Mutations in a minibinder against an Enterococcus iron chaperone

Target, an Enterococcus iron chaperone (possibly a single domain): MDAYLHAQPLARQEILTKVRQLIRQGAPEAIEKISYGMPTFWQGENVVHFANFKHHLGFYPTPEAISHFANQLTDYKTSKGAVQFPYSQAIPYELIGDITRWKVAQMEKK

Starting binder, the first reference: QPQFPWADPDTSRGIVRDLFVELKRMRPEREAGRLYRAFLNARSTSEERRAAQAIAELYARAAARERRRARRRSSSSSSSR

This is the structural model for those sequences.
């Protein structure tokens, strides 16, 4: 995780560190891993992934979360398991945290 | 019980699509397109994962190269000129 963040452009590292912290707060028992060359949080199964791209933050909270939060994601580009948060807009830190907490809650019901 | 960090198919498709789109922005080359088609047309989970990994590695190399070029241009601009 640290190596990934330090390899990113300096201008992005503050944003990505905050995203990491909010996901850790929402998934306090998750293990940080790297998969697909990107940050991954794992707690018996994948919770979320994220990645820095040149113009957006890629966020991958799985299809269940995209569907559940669809009304809050209408302004973003989405697919079944993915959403793009453009850096031309404010990064929705609170929403990222909400999605992460919801994912953990669903996983813990099992 | 340890698990591989492989995503479910729908999340995997989203991840790989984003990697491919960004690859095309940096280098619109046949290799990126070939790997993406191999991923989409994979006949087994093993083939799908291999193609996904190859695209991720290609992206990592391309992104590192782009950052190095950007640093060189900045250094050149900040030299006493």
């Amino acid at each position: 995780m640290d190596a990934y963040l330090h390899a990113q452009p300096l201008a992005r590292q503050e944003i990505l560190t905050k995203v990491r912290q909010l996901i850790r707060q929402g998934a306090p028992e998750a293990i940080e891993k790297i998969s697909y060359g990107m940050p991954t949080f794992w707690q018996g199964e994948n919770v979320v992934h994220f990645a820095n791209f040149k113009h957006h933050l890629g966020f991958y909270p799985t299809p269940e979360a995209i569907s559940h939060f669809a009304n809050q994601l209408t302004d973003y580009k989405t697919s079944k398991g993915a959403v793009q948060f453009p850096y031309s807009q404010a990064i929705p830190y609170e929403l990222i945290g909400d999605i992460t907490r919801w994912k953990v809650a669903q996983m813990e019901k099992k | 019980q340890p698990q591989f960090p492989w995503a479910d198919p729908d999340t995997s498709r989203g991840i790989v699509r984003d990697l491919f789109v960004e690859l095309k922005r940096m280098r619109p080359e046949r290799e990126a397109g070939r790997l993406y088609r191999a991923f989409l047309n994979a006949r087994s989970t093993s083939e799908e994962r291999r193609a996904a990994q190859a695209i991720a590695e290609l992206y990592a190399r391309a992104a590192a190269r782009e950052r190095r070029r950007a640093r060189r241009r900045s250094s050149s601009s900040s030299s006493s000129r």

All structures here were predicted, and every binding outcome was computed from them rather than measured.

(1) The binder mutations P5V and A56S were predicted to improve binding, and both were carried forward. In the N-terminal loop, valine kept proline's contact with target K33 and its backbone hydrogen bond to S35, lost the bond to N46, and reached W42, a plausible partner for a branched hydrophobic side chain. In helix 3, serine lay against target Y36 as alanine had. Neither mutation could be credited alone.

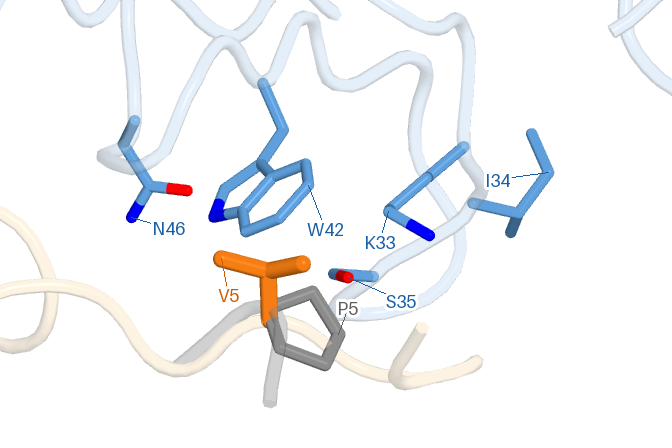
P5V with target K33, I34, S35, W42 and N46, showing the old side chain in gray, the new one in orange and target residues in blue. These views use one predicted model apiece and draw its polar contacts as dashes; a bond that most other predictions lack is treated as absent in the text.

(2) With D8R and L19N, the binder ranked far worse, and the reference stood. Loop residue D8 had rested against target P63, and L19 in helix 1 against target F53. The variant could not be placed reliably, so its contacts were unknown. Charge reversal at position 8, a polar amide beside an aromatic ring, or both may have been responsible.

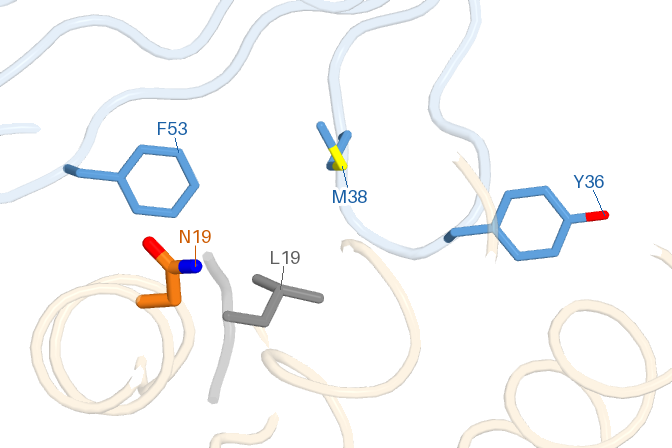
L19N with target Y36, M38 and F53.

(3) The variant carrying G14D and A60V was predicted to bind more tightly and became the reference. In helix 1, glycine had only grazed the target, whereas aspartate hydrogen-bonded to target S79 and the backbone of K80, G81 and A82. Carboxylates are well suited to accepting bonds from a loop's backbone amides, making this the likelier source of the gain, since V60 in helix 3 merely brushed target G37. Binder S12 and V16 also gained contact with Y36, and R17 bonded to S79, while D18 lost its bond to target Q84.

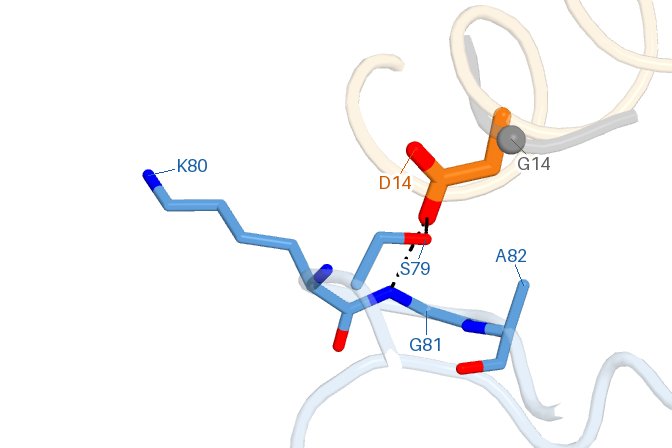
G14D with target S79, K80, G81 and A82.

(4) Together, V5L and D8L were predicted to impair binding severely and were discarded. L5 kept none of valine's interactions, and L8 left target P63 for a glancing contact with Y36. Binder W6 and A7 also lost their backbone bonds to target N46 and Y36, respectively. The N-terminal loop appeared to have come away from the target, a loss that a new contact between binder T11 and target Y60 did not offset.

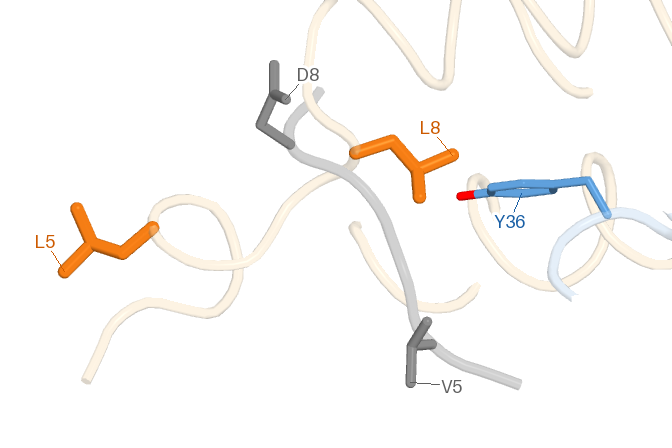
V5L and D8L near target Y36, with the old binder superimposed on the new pose.

(5) T11S and D14T, both in helix 1, gave a variant that ranked worse and was not kept. Position 11 was marginal to the interface with either side chain. T14 still touched target A82, but of aspartate's hydrogen bonds it retained only the one to the K80 backbone, suggesting that a hydroxyl was a poor substitute for the carboxylate. Binder D10 also lost contact with target P63, and S12 with Y36.

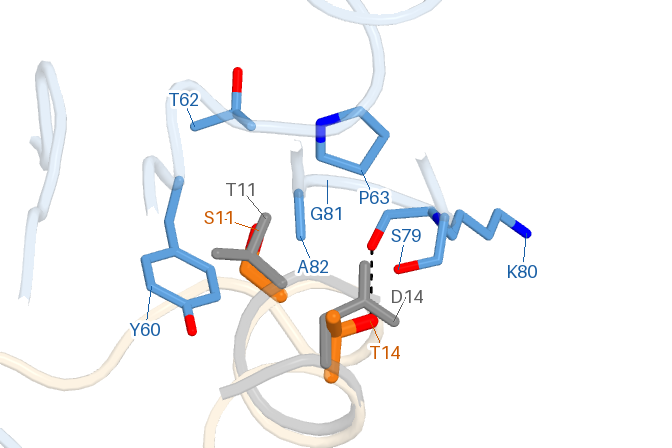
D14T and T11S with target Y60, T62, P63, S79, K80, G81 and A82.

(6) The combination of A7T, L19M and E22W was predicted to diminish binding greatly, leaving the reference unchanged. T7 preserved the loop's backbone bond to target Y36 and added contact with H49. In helix 1, M19 shifted from target F53 to Y36, from which binder V16 withdrew, while W22 lay against F53 as glutamate had. Three bulkier or longer side chains may have disturbed the fit, but the contacts did not explain so large a decline.

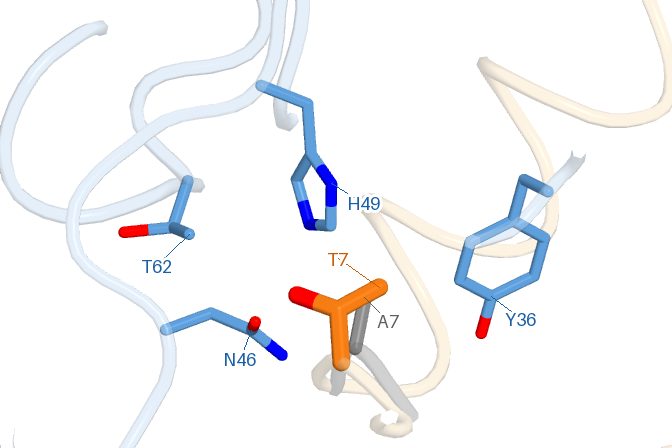
A7T with target Y36, N46, H49 and T62.

(7) A binder bearing V5E and D8L was predicted to bind far more weakly and was dropped. E5 lost valine's hold on target K33, S35 and W42, L8 moved from P63 to Y36, and binder W6 and A7 again lost their backbone bonds. Helix 3 gained a bond from S56 to the target Y36 backbone and a contact between R67 and target P9. The resemblance to variant 4 implicated the shared D8L, perhaps because aspartate helped shape the loop.

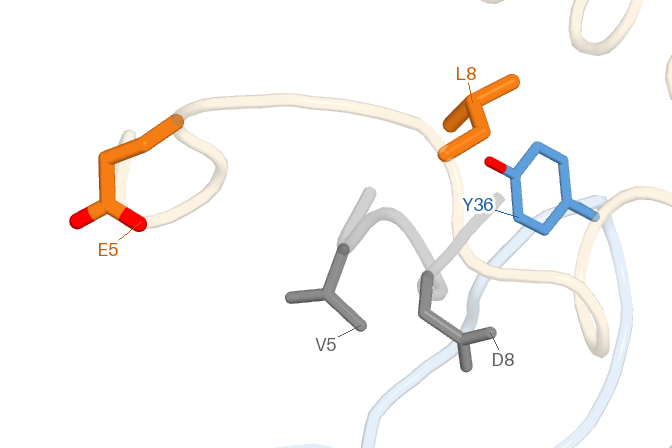
V5E and D8L near target Y36, with the old binder overlaid on the new pose.

(8) D10E with Y59K ranked worse, and neither was retained. In helix 1, E10 preserved the contact with target P63 and the salt bridge to K80. In helix 3, K59 still met target F53, although a flexible, charged chain probably covered that ring less well than tyrosine. Smaller changes ran both ways: binder V5 reached target N46 and S56 bonded to the Y36 backbone, while S12 left Y36 and R67 left target Q8.

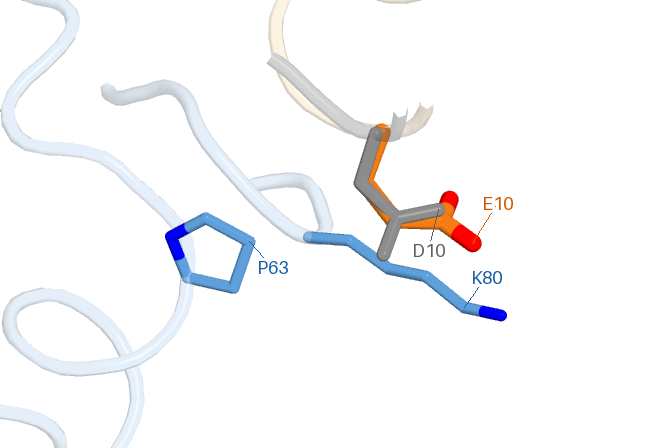
D10E with target P63 and K80.

(9) V5F and R67A left predicted binding about the same, so the reference stayed. F5 maintained valine's interactions with target K33, S35 and W42 and added a backbone bond to N46, though binder W6 lost contact with Y36. In helix 3, alanine gave up arginine's hydrogen bonds to target Q8 and the backbone of target A7. Either those bonds mattered little or the two mutations offset each other.

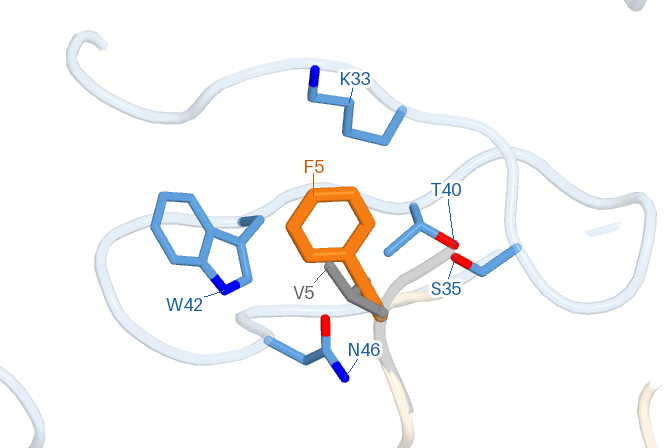
V5F with target K33, S35, T40, W42 and N46.

(10) Introducing W6Y, R25E and E29G was predicted to boost binding, and all three entered the reference. Tryptophan had lain against target Y36 and bonded through its backbone to N46, whereas tyrosine only skimmed both. Loop position 29 made no lasting contact before or after. In helix 1, R25 had placed a positive charge beside target K54, and glutamate removed that repulsion while scarcely touching the lysine. This was a plausible, though not isolated, cause of the gain, which came despite binder S12 leaving Y36 and R67 loosening from Q8.

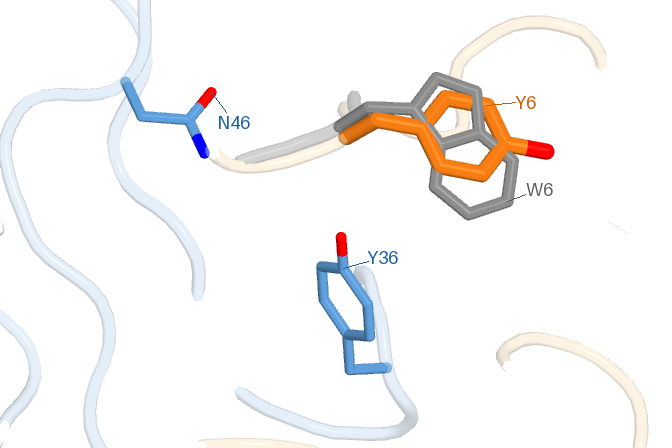
W6Y with target Y36 and N46.

(11) The pair F4N and E22S was predicted to impair binding and was set aside. Loop residue F4 had covered target S35 and Y36, but the smaller, polar asparagine made no persistent contact. S22 remained beside target F53 without glutamate's bond to the K54 backbone, probably being too short to reach. Binder V5 also lost target T40, while Y6 gained contact with Y36 and a backbone bond to N46.

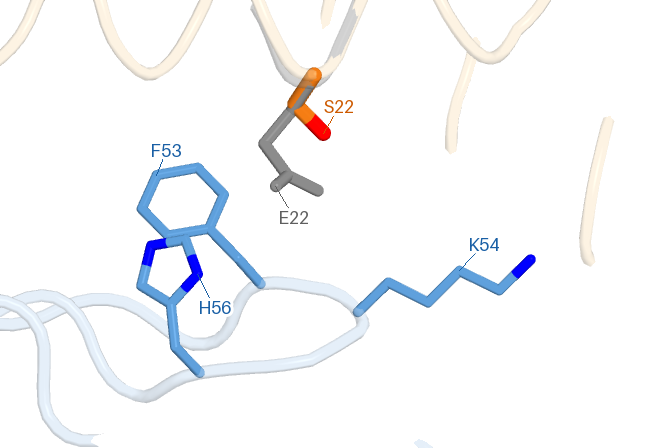
E22S with target F53, K54 and H56.

(12) The double methionine variant, F4M with L19M, ranked worse and was not adopted. M4 still met target S35 and Y36, M19 touched Y36 as well as F53, and binder R67 regained target Q8. The contacts thus offered no clear explanation. Flexible methionines may have fitted these aromatic surfaces less snugly than phenylalanine and leucine.

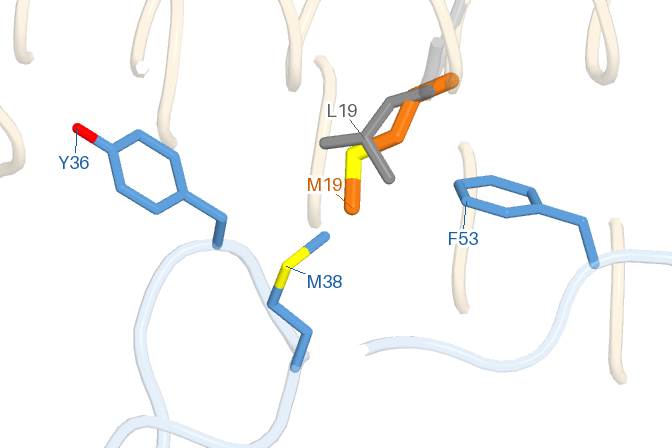
L19M with target Y36, M38 and F53.

(13) With V5F and Y59F, the binder was predicted to bind more weakly, and the reference was kept. Valine in this reference touched target K33, T40, W42 and N46, whereas phenylalanine lay against K33 alone, although the S35 backbone bond survived and both F5 and Y6 formed backbone bonds to N46. F59 stayed against target F53 but lacked tyrosine's hydroxyl. Because V5F had appeared in the neutral variant 9, the cost may have come from Y59F or from a poorer fit of F5 beside Y6.

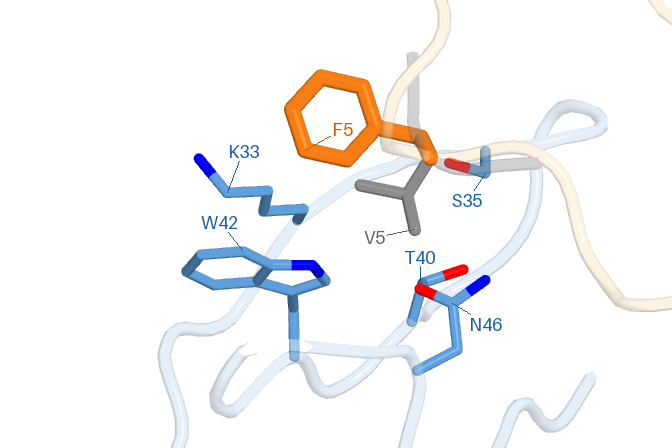
V5F with target K33, S35, T40, W42 and N46.

(14) S12M and Y59R were predicted to diminish binding and were not carried forward. In helix 1, methionine made fuller contact with target Y36 than serine had. R59 abandoned target F53 for a hydrogen bond to the N52 backbone. Binder Y6 gained a backbone bond to N46, but V5 lost T40 and E22 lost its bond to K54. Alongside variants 8 and 13, this suggested that tyrosine suited position 59, although each replacement had a companion mutation.

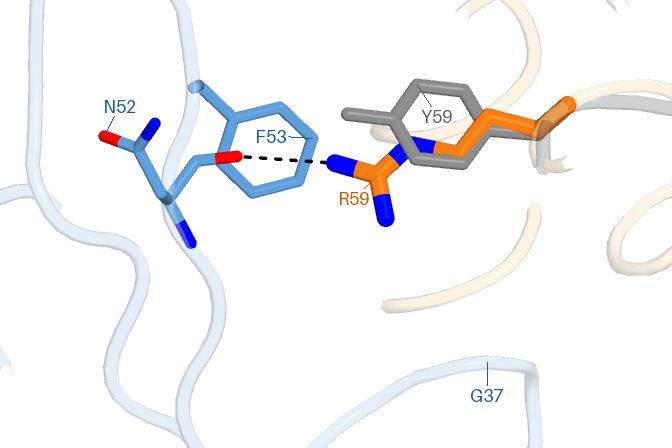
Y59R with target G37, N52 and F53.

(15) The variant with D14S and S56A ranked worse, so the reference remained. S14 bonded to target S79 and the K80 backbone but no longer to G81 or A82, while the restored A56 lay against Y36 as serine had. Binder V5 lost T40, and Y6 gained a backbone bond to N46. As in variant 5, a hydroxyl at position 14 appeared unable to reproduce the carboxylate's network.

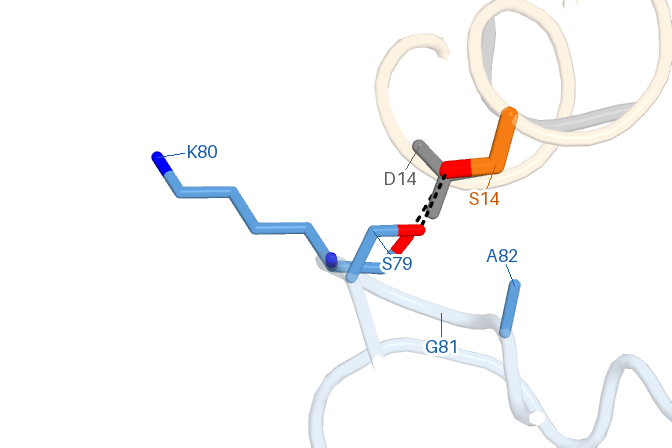
D14S with target S79, K80, G81 and A82.

(16) D8S combined with I15E was predicted to bind far more weakly and was rejected. D8 had contacted target P63, and I15 in helix 1 had nestled among target Y36, M38, H49 and Y60. No dependable binding arrangement emerged for the variant. Burying a charge in that largely hydrophobic pocket would probably be costly, but every other variant lacking D8 had also fared very poorly.

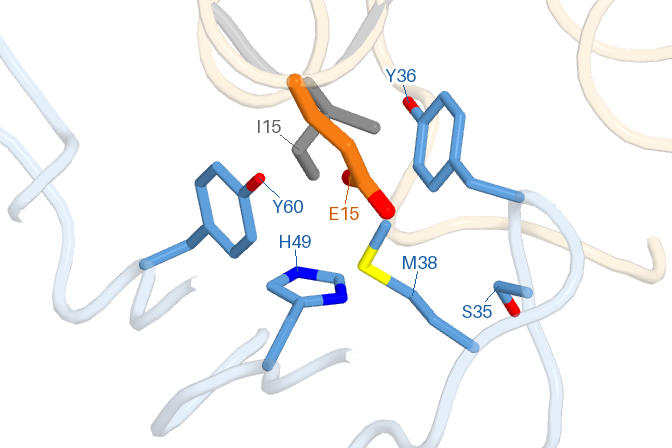
I15E with target S35, Y36, M38, H49 and Y60, with the variant superimposed on the earlier design's pose.

The best design was variant 10, which carried P5V, W6Y, G14D, R25E, E29G, A56S and A60V. It ranked far better than the starting binder, and its interface was predicted with confidence.

Final binder: QPQFVYADPDTSRDIVRDLFVELKEMRPGREAGRLYRAFLNARSTSEERRAAQAISELYVRAAARERRRARRRSSSSSSSR

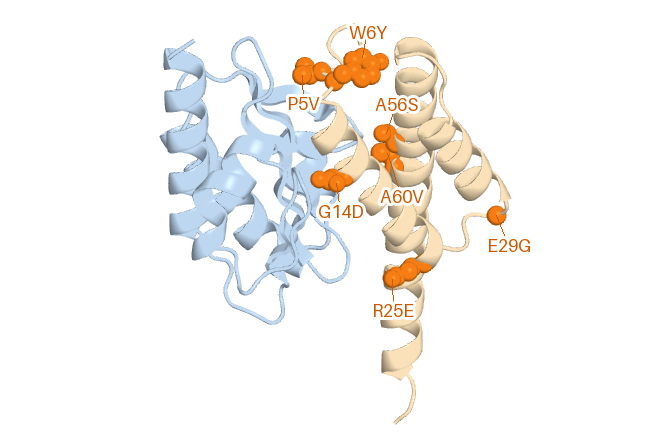
The final complex, with the target in pale blue, the binder in pale orange and side chains that differ from the start as orange spheres.

Because mutations were always combined, preferences at single positions remained inferences. The predictions favored a hydrophobic center, with binder I15 among target Y36, M38, H49 and Y60, and with L19 and Y59 against target F53. Around it, they favored carboxylates in helix 1: D14 for the target's S79–A82 loop, D18 for Y60 and E22 for the K54 backbone, with no positive charge at position 25. In the N-terminal loop, they favored aromatic F4 against target Y36, compact V5 beside K33 and W42, backbone bonds from V5 and A7 to target S35 and Y36, and aspartate at position 8 beside P63. They disfavored replacing D8 or Y59, hydroxyl side chains at position 14, a charge at position 15, and asparagine or methionine at positions 4 and 19.